Scientist: The target is a conserved domain protein from Megasphaera.

Target sequence: MERMTVGFETYDEQGNKIVSLDKRVATLIGKHKTDAVKGVFFNMQIKEGQTWAFFVRLGESMPSELPSLEIHDSYISWEFNINGILEEDLKKVATWGEIVYGRY

Starting binder: SPKIVRVDVEVEVEDRPDGSAVITLRFYVDEEPDENTVLYVPEAKFKVGDIPVVMVGPVSESVLELLKEVLEDRGIKKVEIKVEIIKRQ

This is the structural model for those sequences.
């Protein structure tokens, strides 16, 4: 597998190279399916400021508006905006996506 | 301990006809970051192909490599991520 980036390069408005993106290794803690319109999941390794997270859609019935995510010590919360969502799509909420998270 | 800096991020996504994608992340900073600086994204929302993504938290090369892997596992043919760190004058 070819790596897409090795050492990101950054530039100021004049085109001069500046310090690259942080190279410290992040670790994957886990994945959590968003099985409700809103909720939280707990993990003692979650620390605000040190934890990163992605939400990624898995299902086609998800609302068009992306959910909000919040990272707190020991938990991550999510909330979808279901305004205008059909009840038949709401029944499929567990298929909408998952949160991939880890620590820095 | 690292200095955590919350940054505004702009995300530009180019979806290519072959099913690959290029994601450009533009971080706007007040000071040039150094090796002890961690850029923190409060929330970035974007789509790659038909895959919506929400990204929160500290950003490093390894975090972005994981994002690439997740997207490619979801069917994006090849993901390229470009980072631009722009100092506001």
């Amino acid at each position: 597998m070819e790596r897409m980036t090795v050492g990101f390069e950054t530039y100021d408005e004049q085109g001069n190279k500046i310090v690259s993106l942080d190279k410290r290794v992040a670790t994957l803690i886990g994945k959590h399916k968003t099985d409700a319109v809103k909720g939280v999941f707990f993990n003692m390794q979650i620390k605000e400021g040190q934890t990163w997270a992605f939400f990624v859609r898995l299902g086609e019935s998800m609302p068009s508006e992306l959910p909000s995510l919040e990272i707190h010590d020991s938990y991550i919360s999510w909330e979808f905006n279901i305004n205008g969502i059909l009840e038949e799509d709401l029944k499929k909420v567990a298929t909408w996506g998952e949160i991939v998270y880890g620590r820095y | 301990s690292p200095k955590i800096v919350r940054v505004d991020v702009e995300v530009e996504v180019e979806d290519r006809p072959d099913g690959s994608a290029v994601i450009t992340l533009r971080f706007y900073v007040d000071e040039e970051p150094d090796e002890n600086t961690v850029l923190y994204v409060p929330e970035a929302k974007f789509k790659v192909g038909d895959i919506p993504v929400v990204m929160v938290g500290p950003v490093s090369e390894s975090v972005l490599e994981l994002l690439k892997e997740v997207l490619e596992d979801r069917g994006i043919k090849k993901v390229e991520i470009k980072v631009e760190i722009i100092k506001r004058q």

Colleague: All structures and outcomes here are computed predictions, with no confirmation by experiment.

Scientist: The first design changes the binder by Val54→Lys, Leu67→Phe and Ile85→Tyr. What do the original residues touch, and what happens?

Colleague: Val54 pairs its backbone with target Phe55 and lies against Phe55, Leu66, Pro67 and Leu69. Binder Leu67 meets target Phe54, and Ile85 meets target Thr10 and Ile18. Predicted binding is weaker, so the starting binder remains the incumbent. Lys54 keeps the pairing but loses its packing against target Phe55. A charge may suit that hydrophobic patch poorly, though the other changes could contribute.

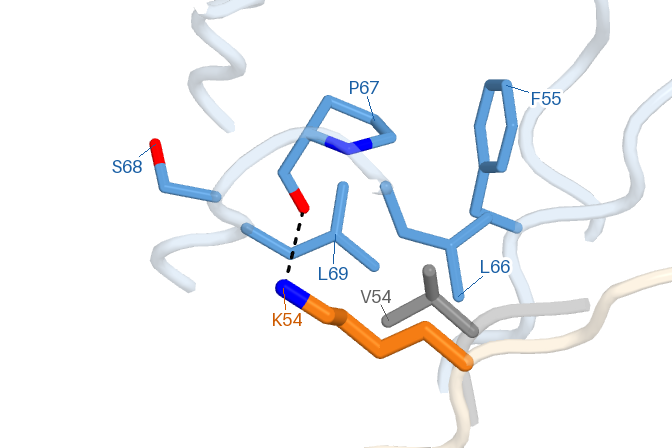
Binder Val54→Lys, old side chain gray and new orange, with target Phe55 and Leu66 through Leu69 in blue. These views use one predicted model apiece and draw its polar contacts as dashes; the text goes by what most predictions agree on, which may be fewer bonds.

Scientist: What about Glu43→Asp, Glu80→Thr and Val83→Trp?

Colleague: Loop residue Glu43 hydrogen-bonds to the backbone of target Leu69. On the binder's last strand, Glu80 has no steady partner and Val83 touches target Phe8. The design is predicted to be neutral and is not kept. Asp43 loses the bond, while Trp83 lies against target Ser20 and Leu21 instead, so gains and losses may cancel.

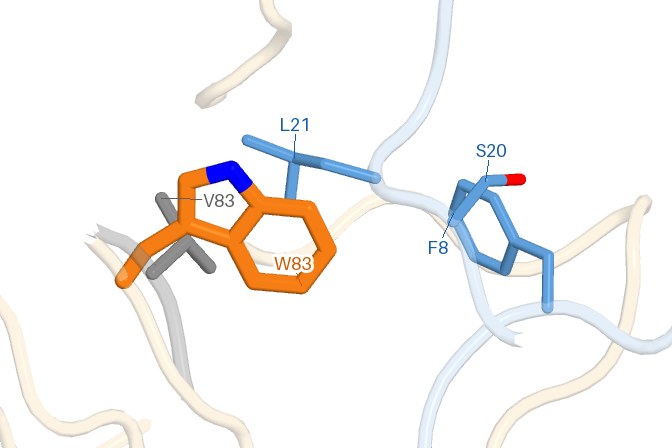
Binder Val83→Trp with target Phe8, Ser20 and Leu21.

Scientist: And Asp50→Asn with Val56→Arg?

Colleague: Asp50's backbone bonds to target Arg57, while Val56 pairs with target Ala53 and touches Leu69 and Ile71. This combination is predicted to be deleterious. Arg56 preserves valine's contacts, but Asn50 only grazes target Arg57, so the lost loop bond is a plausible cause.

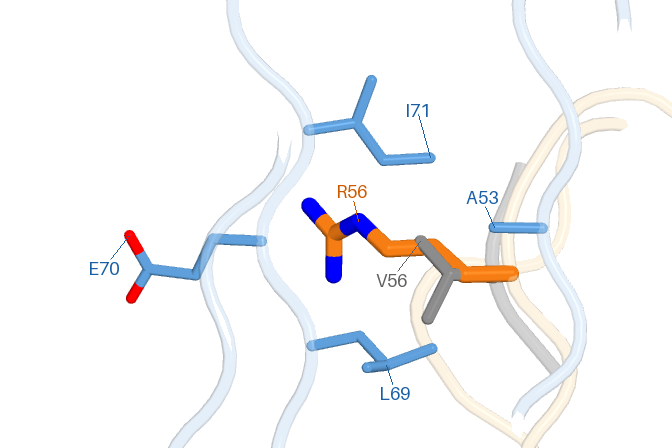
Binder Val56→Arg with target Ala53, Leu69, Glu70 and Ile71.

Scientist: How do Val59→Asp, Val63→Met and Val83→Met fare?

Colleague: These valines cover target Leu21, Trp52 with Phe54, and Phe8, respectively. Predicted binding is far weaker, and the binder cannot be placed reliably. A charge beside leucine or longer side chains against the aromatic rings could disrupt packing, but there are no dependable contacts to check.

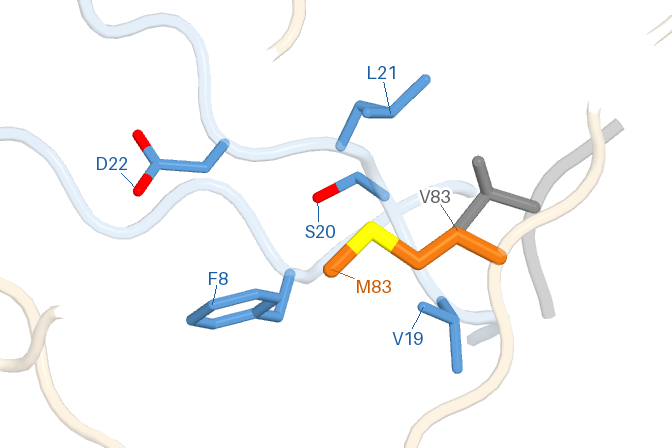
Binder Val83→Met with target Phe8 and Val19 through Asp22.

Scientist: What happens with Pro33→Ala and Gly57→Asp?

Colleague: Both are in binder loops, Pro33 just brushing target Val19, and Gly57 target Thr51 and Trp52. The pair is predicted to be strongly deleterious, leaving no trustworthy arrangement of the complex. Glycine may allow a tight turn that aspartate cannot fit, although losing proline could also matter.

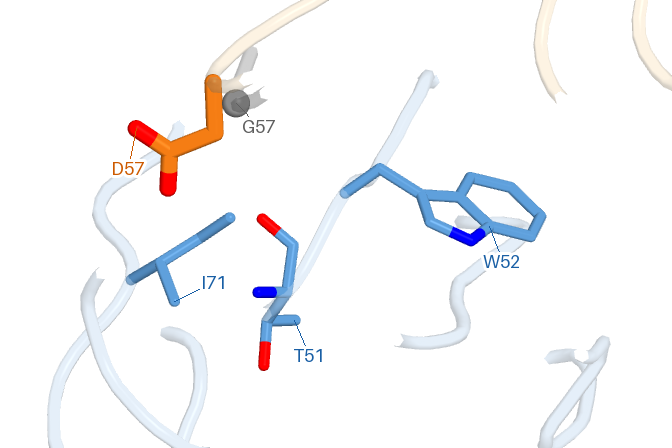
Binder Gly57→Asp with target Thr51, Trp52 and Ile71.

Scientist: What of Asn36→Val, Val56→Trp and Arg74→Lys?

Colleague: Asn36 has no lasting target contact, and binder Val56 rests on target Leu69 and Ile71. Arg74, on the helix, touches target Val56 and Leu58 and forms a salt bridge with Glu98. Predicted binding is much weaker, and the binder's placement becomes uncertain. The rigid tryptophan might crowd the paired strands, or lysine might replace arginine poorly.

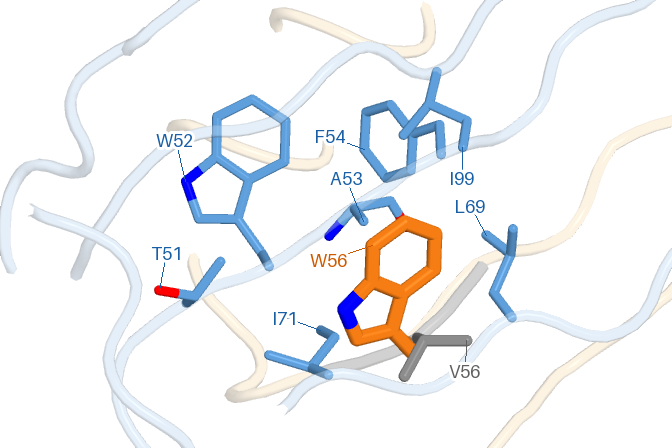
Binder Val56→Trp, laid onto the incumbent's pose, with target residues including Ala53, Leu69 and Ile71.

Scientist: And Glu35→Leu with Ile51→Val?

Colleague: Glu35 only skims target Val19, and Ile51 target Val56 and Arg57. The changes are predicted to be neutral, so the incumbent stays. Leu35 grazes target Asp22 and Arg24, and Val51 target Val56. Both positions seem too peripheral to matter much.

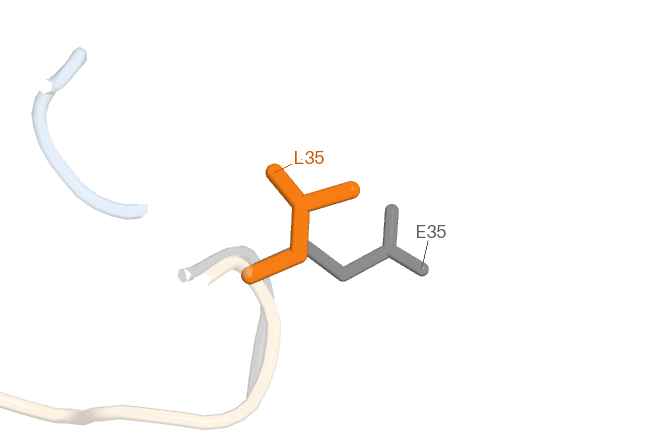
Binder Glu35→Leu, with no target residue near enough to draw.

Scientist: What do Asp50→Ser and Lys82→Phe do?

Colleague: Asp50 has its backbone bond to target Arg57, while Lys82 holds nothing steadily. Predicted binding is weaker. Ser50 loses the bond, and Phe82 hardly reaches target Gly7. As asparagine also lost that bond, aspartate may help shape this loop, though neither replacement occurs alone.

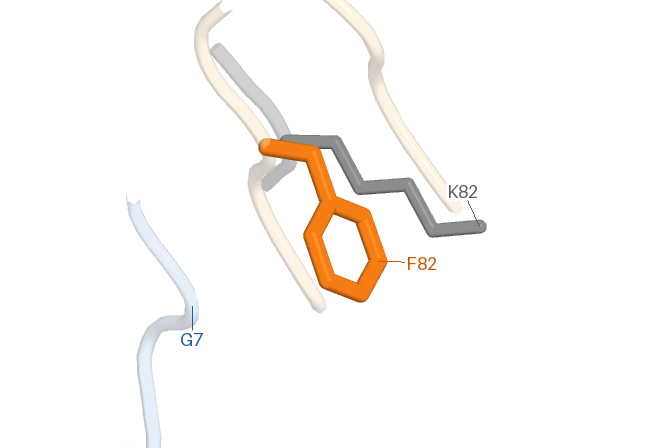
Binder Lys82→Phe with target Gly7.

Scientist: How about Leu66→His and Arg74→Tyr, both on the binder's helix?

Colleague: Leu66 leans on target Trp52. Arg74 touches target Val56 and Leu58 and bridges to Glu98, but also sits near the positive target Lys31. The design is predicted to be beneficial and becomes the incumbent, carrying both changes forward.

His66 keeps the tryptophan contact and adds packing and a hydrogen bond at target Ala26, bonding to its backbone. Tyr74 retains the hydrophobic contacts and hydrogen-bonds to target Glu98, without the nearby like charge. Binder Val70 also gains target Val100. Rings that both pack and hydrogen-bond probably suit these mixed surfaces, but the credit cannot be divided.

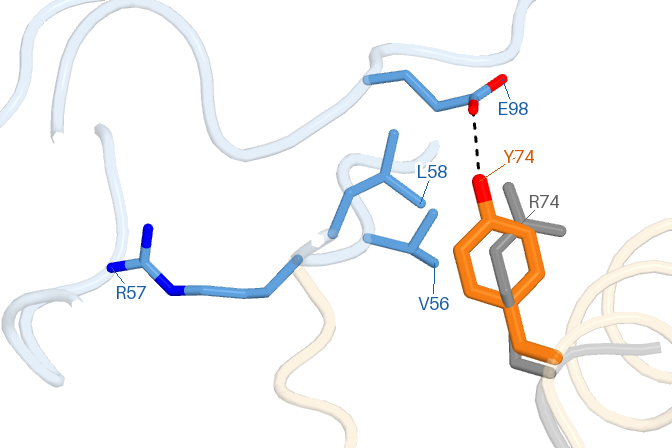
Binder Arg74→Tyr with target Val56, Arg57, Leu58 and Glu98.

Scientist: From there, what about Glu32→Phe, Ser62→Leu and Leu64→Tyr?

Colleague: Glu32 touches target Val19, and Leu64 target Leu21. Ser62 sits against target Val25 and Ala26, bonding to the latter's backbone. Predicted binding is about unchanged, and the incumbent stands. Leu62 lacks the hydroxyl for that bond, Tyr64 moves to target Phe8, and Phe32 reaches target Tyr11, Asp12 and Ile18. Aromatic packing may offset the lost bond.

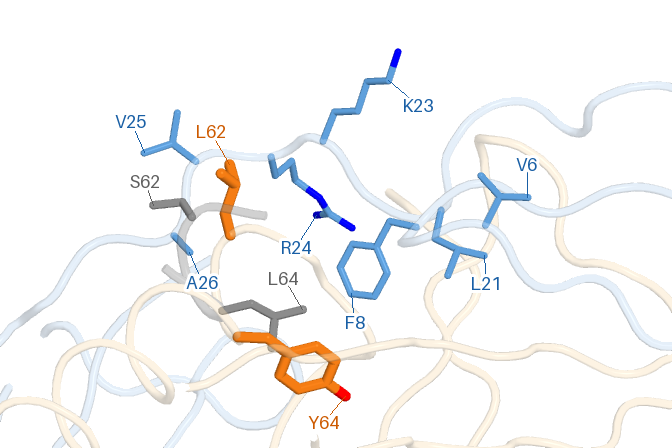
Binder Ser62→Leu and Leu64→Tyr with target residues including Phe8, Leu21, Val25 and Ala26.

Scientist: And Glu32→Ser with Phe46→Asn?

Colleague: Glu32 rests on target Val19, while strand residue Phe46 scarcely meets target Leu66. These changes are predicted to be deleterious. Ser32 has no steady contact, Asn46 stays marginal, and binder Val83 loses its backbone pairing with target Gly7. Serine may be too short, or removing phenylalanine may loosen the binder's own fold.

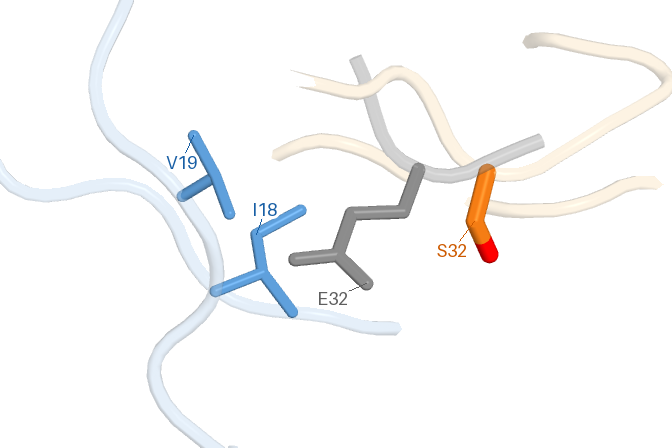
Binder Glu32→Ser with target Ile18 and Val19.

Scientist: What comes of Pro58→Ala and Ile85→Val?

Colleague: Pro58 nestles among target Gln50, Thr51, Trp52 and Tyr104, and Ile85 touches target Thr10. The design is predicted to be neutral and is set aside. Ala58 packs only against target Tyr104 but gains a backbone bond with Thr51, and Val85 touches target Thr10 and Ile18. Unlike proline, alanine has a backbone NH to donate, which may compensate for its smaller surface.

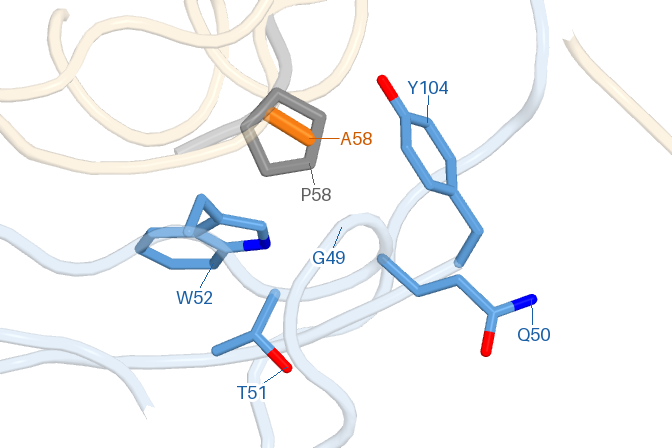
Binder Pro58→Ala with target Gly49 through Trp52 and Tyr104.

Scientist: How do Lys45→Ala, Gly57→Asp and Glu61→Asp turn out?

Colleague: Lys45 lies on target Leu66, and Gly57 skirts target Thr51 and Trp52. Glu61, starting the helix, packs against target Leu21 and Lys23, pairs with Asp22's backbone and forms a salt bridge with Lys23. Predicted binding is far weaker. The binder shifts, and all three new residues make only glancing contact. Aspartate at 57 again accompanies a large loss, which makes it suspect, though shortening Glu61 may also hurt.

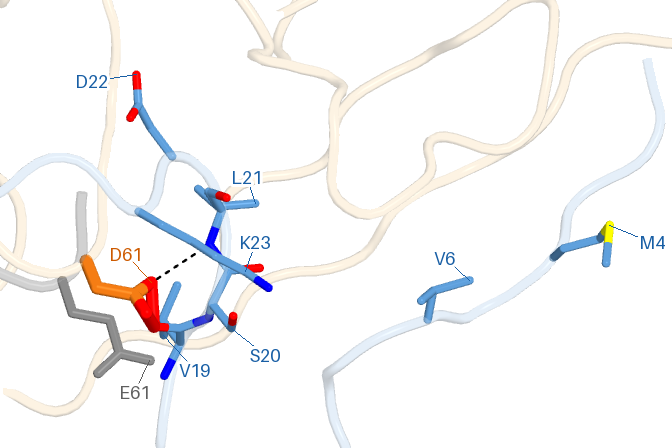
Binder Glu61→Asp with target residues including Leu21, Asp22 and Lys23.

Scientist: What about Pro2→Ala, Glu43→Gln and Lys87→Tyr?

Colleague: Pro2 touches target Arg24, Glu43 now only brushes target Pro67 through Leu69, and Lys87 has no stable partner. The set is predicted to be neutral and is not adopted. Gln43 meets target Ser68 and bonds to Leu69's backbone, perhaps balancing the packing lost at Ala2. Tyr87 stays unengaged.

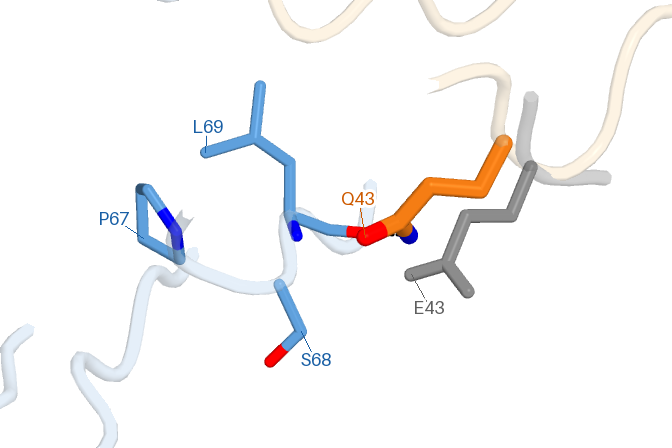
Binder Glu43→Gln with target Pro67, Ser68 and Leu69.

Scientist: And Glu61→Lys, Ser62→Asp and Glu65→Arg along the helix?

Colleague: Glu61 bridges to target Lys23, Ser62 bonds to target Ala26, and Glu65 makes no steady contact. This design is predicted to be deleterious. Asp62 keeps serine's contacts and Arg65 reaches target Met4, but Lys61 puts a positive charge beside target Lys23. Trading attraction for repulsion is the likeliest explanation.

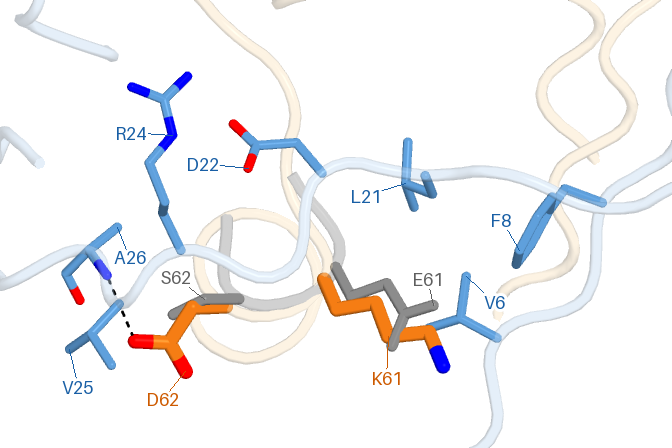
Binder Glu61→Lys and Ser62→Asp with target residues including Phe8, Asp22, Val25 and Ala26.

Scientist: What follows from Leu64→Trp and Glu80→Arg?

Colleague: Leu64 sits against target Leu21, while Glu80 has no regular partner. Predicted binding is weaker. Trp64 turns to target Phe8 and Arg80 gains a salt bridge with target Glu9, but binder Val63 loses target Phe54, and binder Ser60 its bond to target Arg24. The bulky ring may nudge the helix out of place.

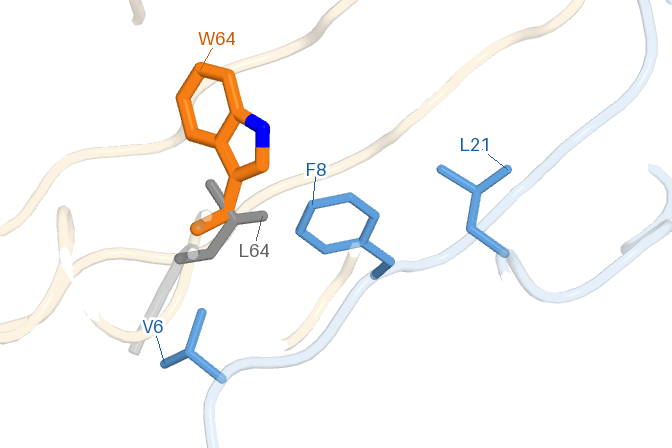
Binder Leu64→Trp with target Val6, Phe8 and Leu21.

Scientist: How about Val59→Tyr with Val83→Glu?

Colleague: Both valines touch target Leu21, and Val83 also meets target Phe8 and pairs with Gly7. The combination is predicted to be strongly deleterious. The binder moves, leaving Tyr59 in faint contact with target Tyr104, and Glu83 with target Lys17 and Val19. That hydrophobic patch probably takes poorly to charge or to bulk at 59, though the changes are not separated.

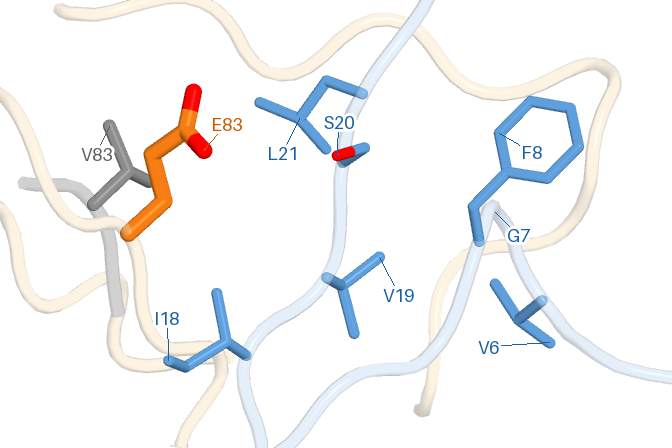
Binder Val83→Glu with target residues including Gly7, Phe8, Val19 and Leu21.

Scientist: And Tyr40→Pro with Ile51→Leu?

Colleague: Both lie in binder strands, Tyr40 against target Gly49 and Ile51 just reaching target Val56. Predicted binding is much the same, so the incumbent stays. Pro40 loses its contact and Leu51 grazes target Arg57. New bonds from the backbones of binder Pro58 and Ser60 to target Tyr104 may make up for lost packing.

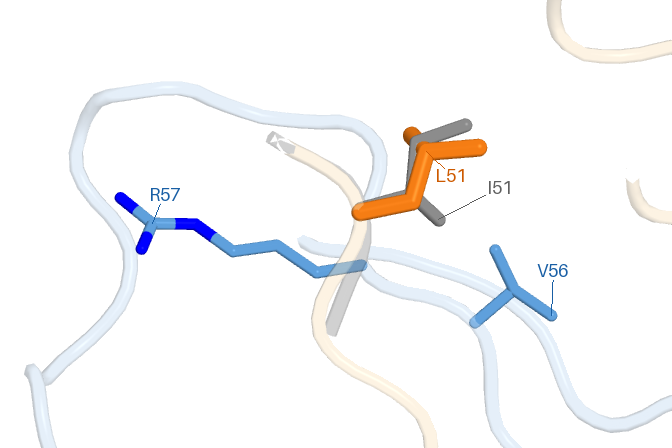
Binder Ile51→Leu with target Val56 and Arg57.

Scientist: What do Pro52→Leu, Val54→Ala and Val56→Arg do?

Colleague: Their backbones pair with target Arg57, Phe55 and Ala53, respectively. Pro52 rests on target Arg57 and Leu66, Val54 on target Phe55, Leu66 and Leu69, and Val56 on target Leu69 and Ile71. Predicted binding is stronger, and this becomes the incumbent.

The pairing survives throughout. Leu52 covers target Gly59, Met62 and Leu66, while Ala54 packs only against that leucine. Arg56 keeps valine's contacts and adds a bond to target Leu69's backbone. Binder Asp50 now pairs with target Gly59, and binder Ser60 bonds to target Tyr104. Arg56 also appears in an earlier design predicted to be deleterious, so context probably matters: alanine may leave it room, although no design isolates that effect.

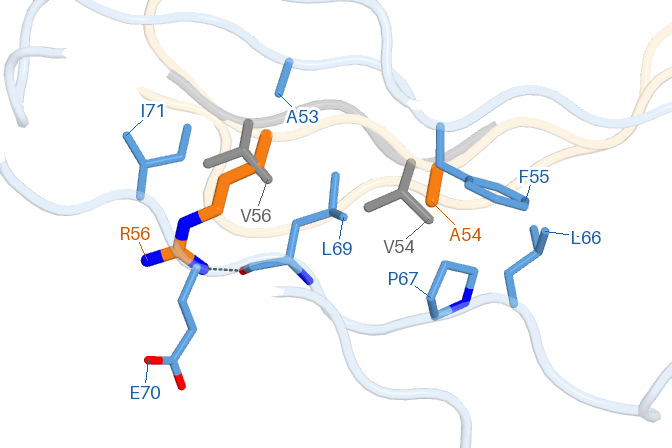
Binder Val54→Ala and Val56→Arg with target residues including Ala53, Phe55, Leu66, Leu69 and Ile71.

Scientist: Which design is best overall?

Colleague: This one, carrying Pro52→Leu, Val54→Ala, Val56→Arg, Leu66→His and Arg74→Tyr. Its predicted binding is far stronger than the starting binder's, and its interface is modelled with confidence.

Final binder: SPKIVRVDVEVEVEDRPDGSAVITLRFYVDEEPDENTVLYVPEAKFKVGDILVAMRGPVSESVLEHLKEVLEDYGIKKVEIKVEIIKRQ

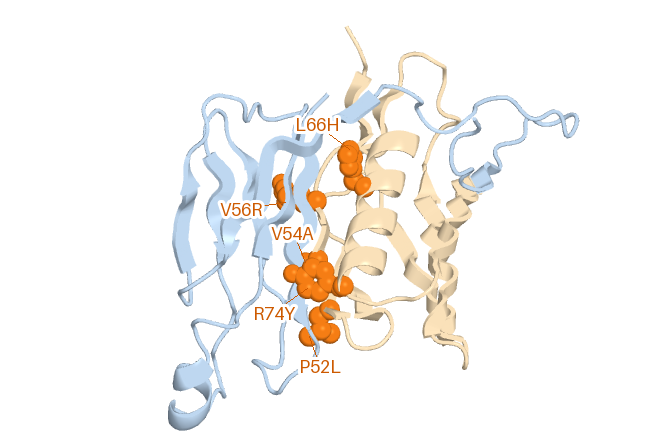
The final complex, with the target pale blue, the binder pale orange and side chains that differ from the start as orange spheres.

Scientist: So what does this target want from a binder?

Colleague: The predictions favor a strand whose positions 52, 54 and 56 pair with target Arg57, Phe55 and Ala53. Leucine, alanine and arginine work there as a set, flanked by Asp50 and Gly57.

They also favor a helix with hydrophobic residues at 63, 67 and 70, covering target Trp52, Phe54, Val56 and Val100. Around these belong hydrogen-bonding side chains: Ser60 for target Tyr104, Ser62 and His66 for the backbone of target Ala26, and Tyr74 for target Glu98. Glutamate suits 61, beside target Lys23, and nonpolar residues suit 59, 64 and 83, over target Val6, Phe8 and Leu21.

Because the changes come in groups, the cautions are inferences. The predictions disfavor aspartate at binder position 57, lysine at 54 or 61, tryptophan at 56 or 64, acidic residues at 59 or 83, and asparagine or serine at 50.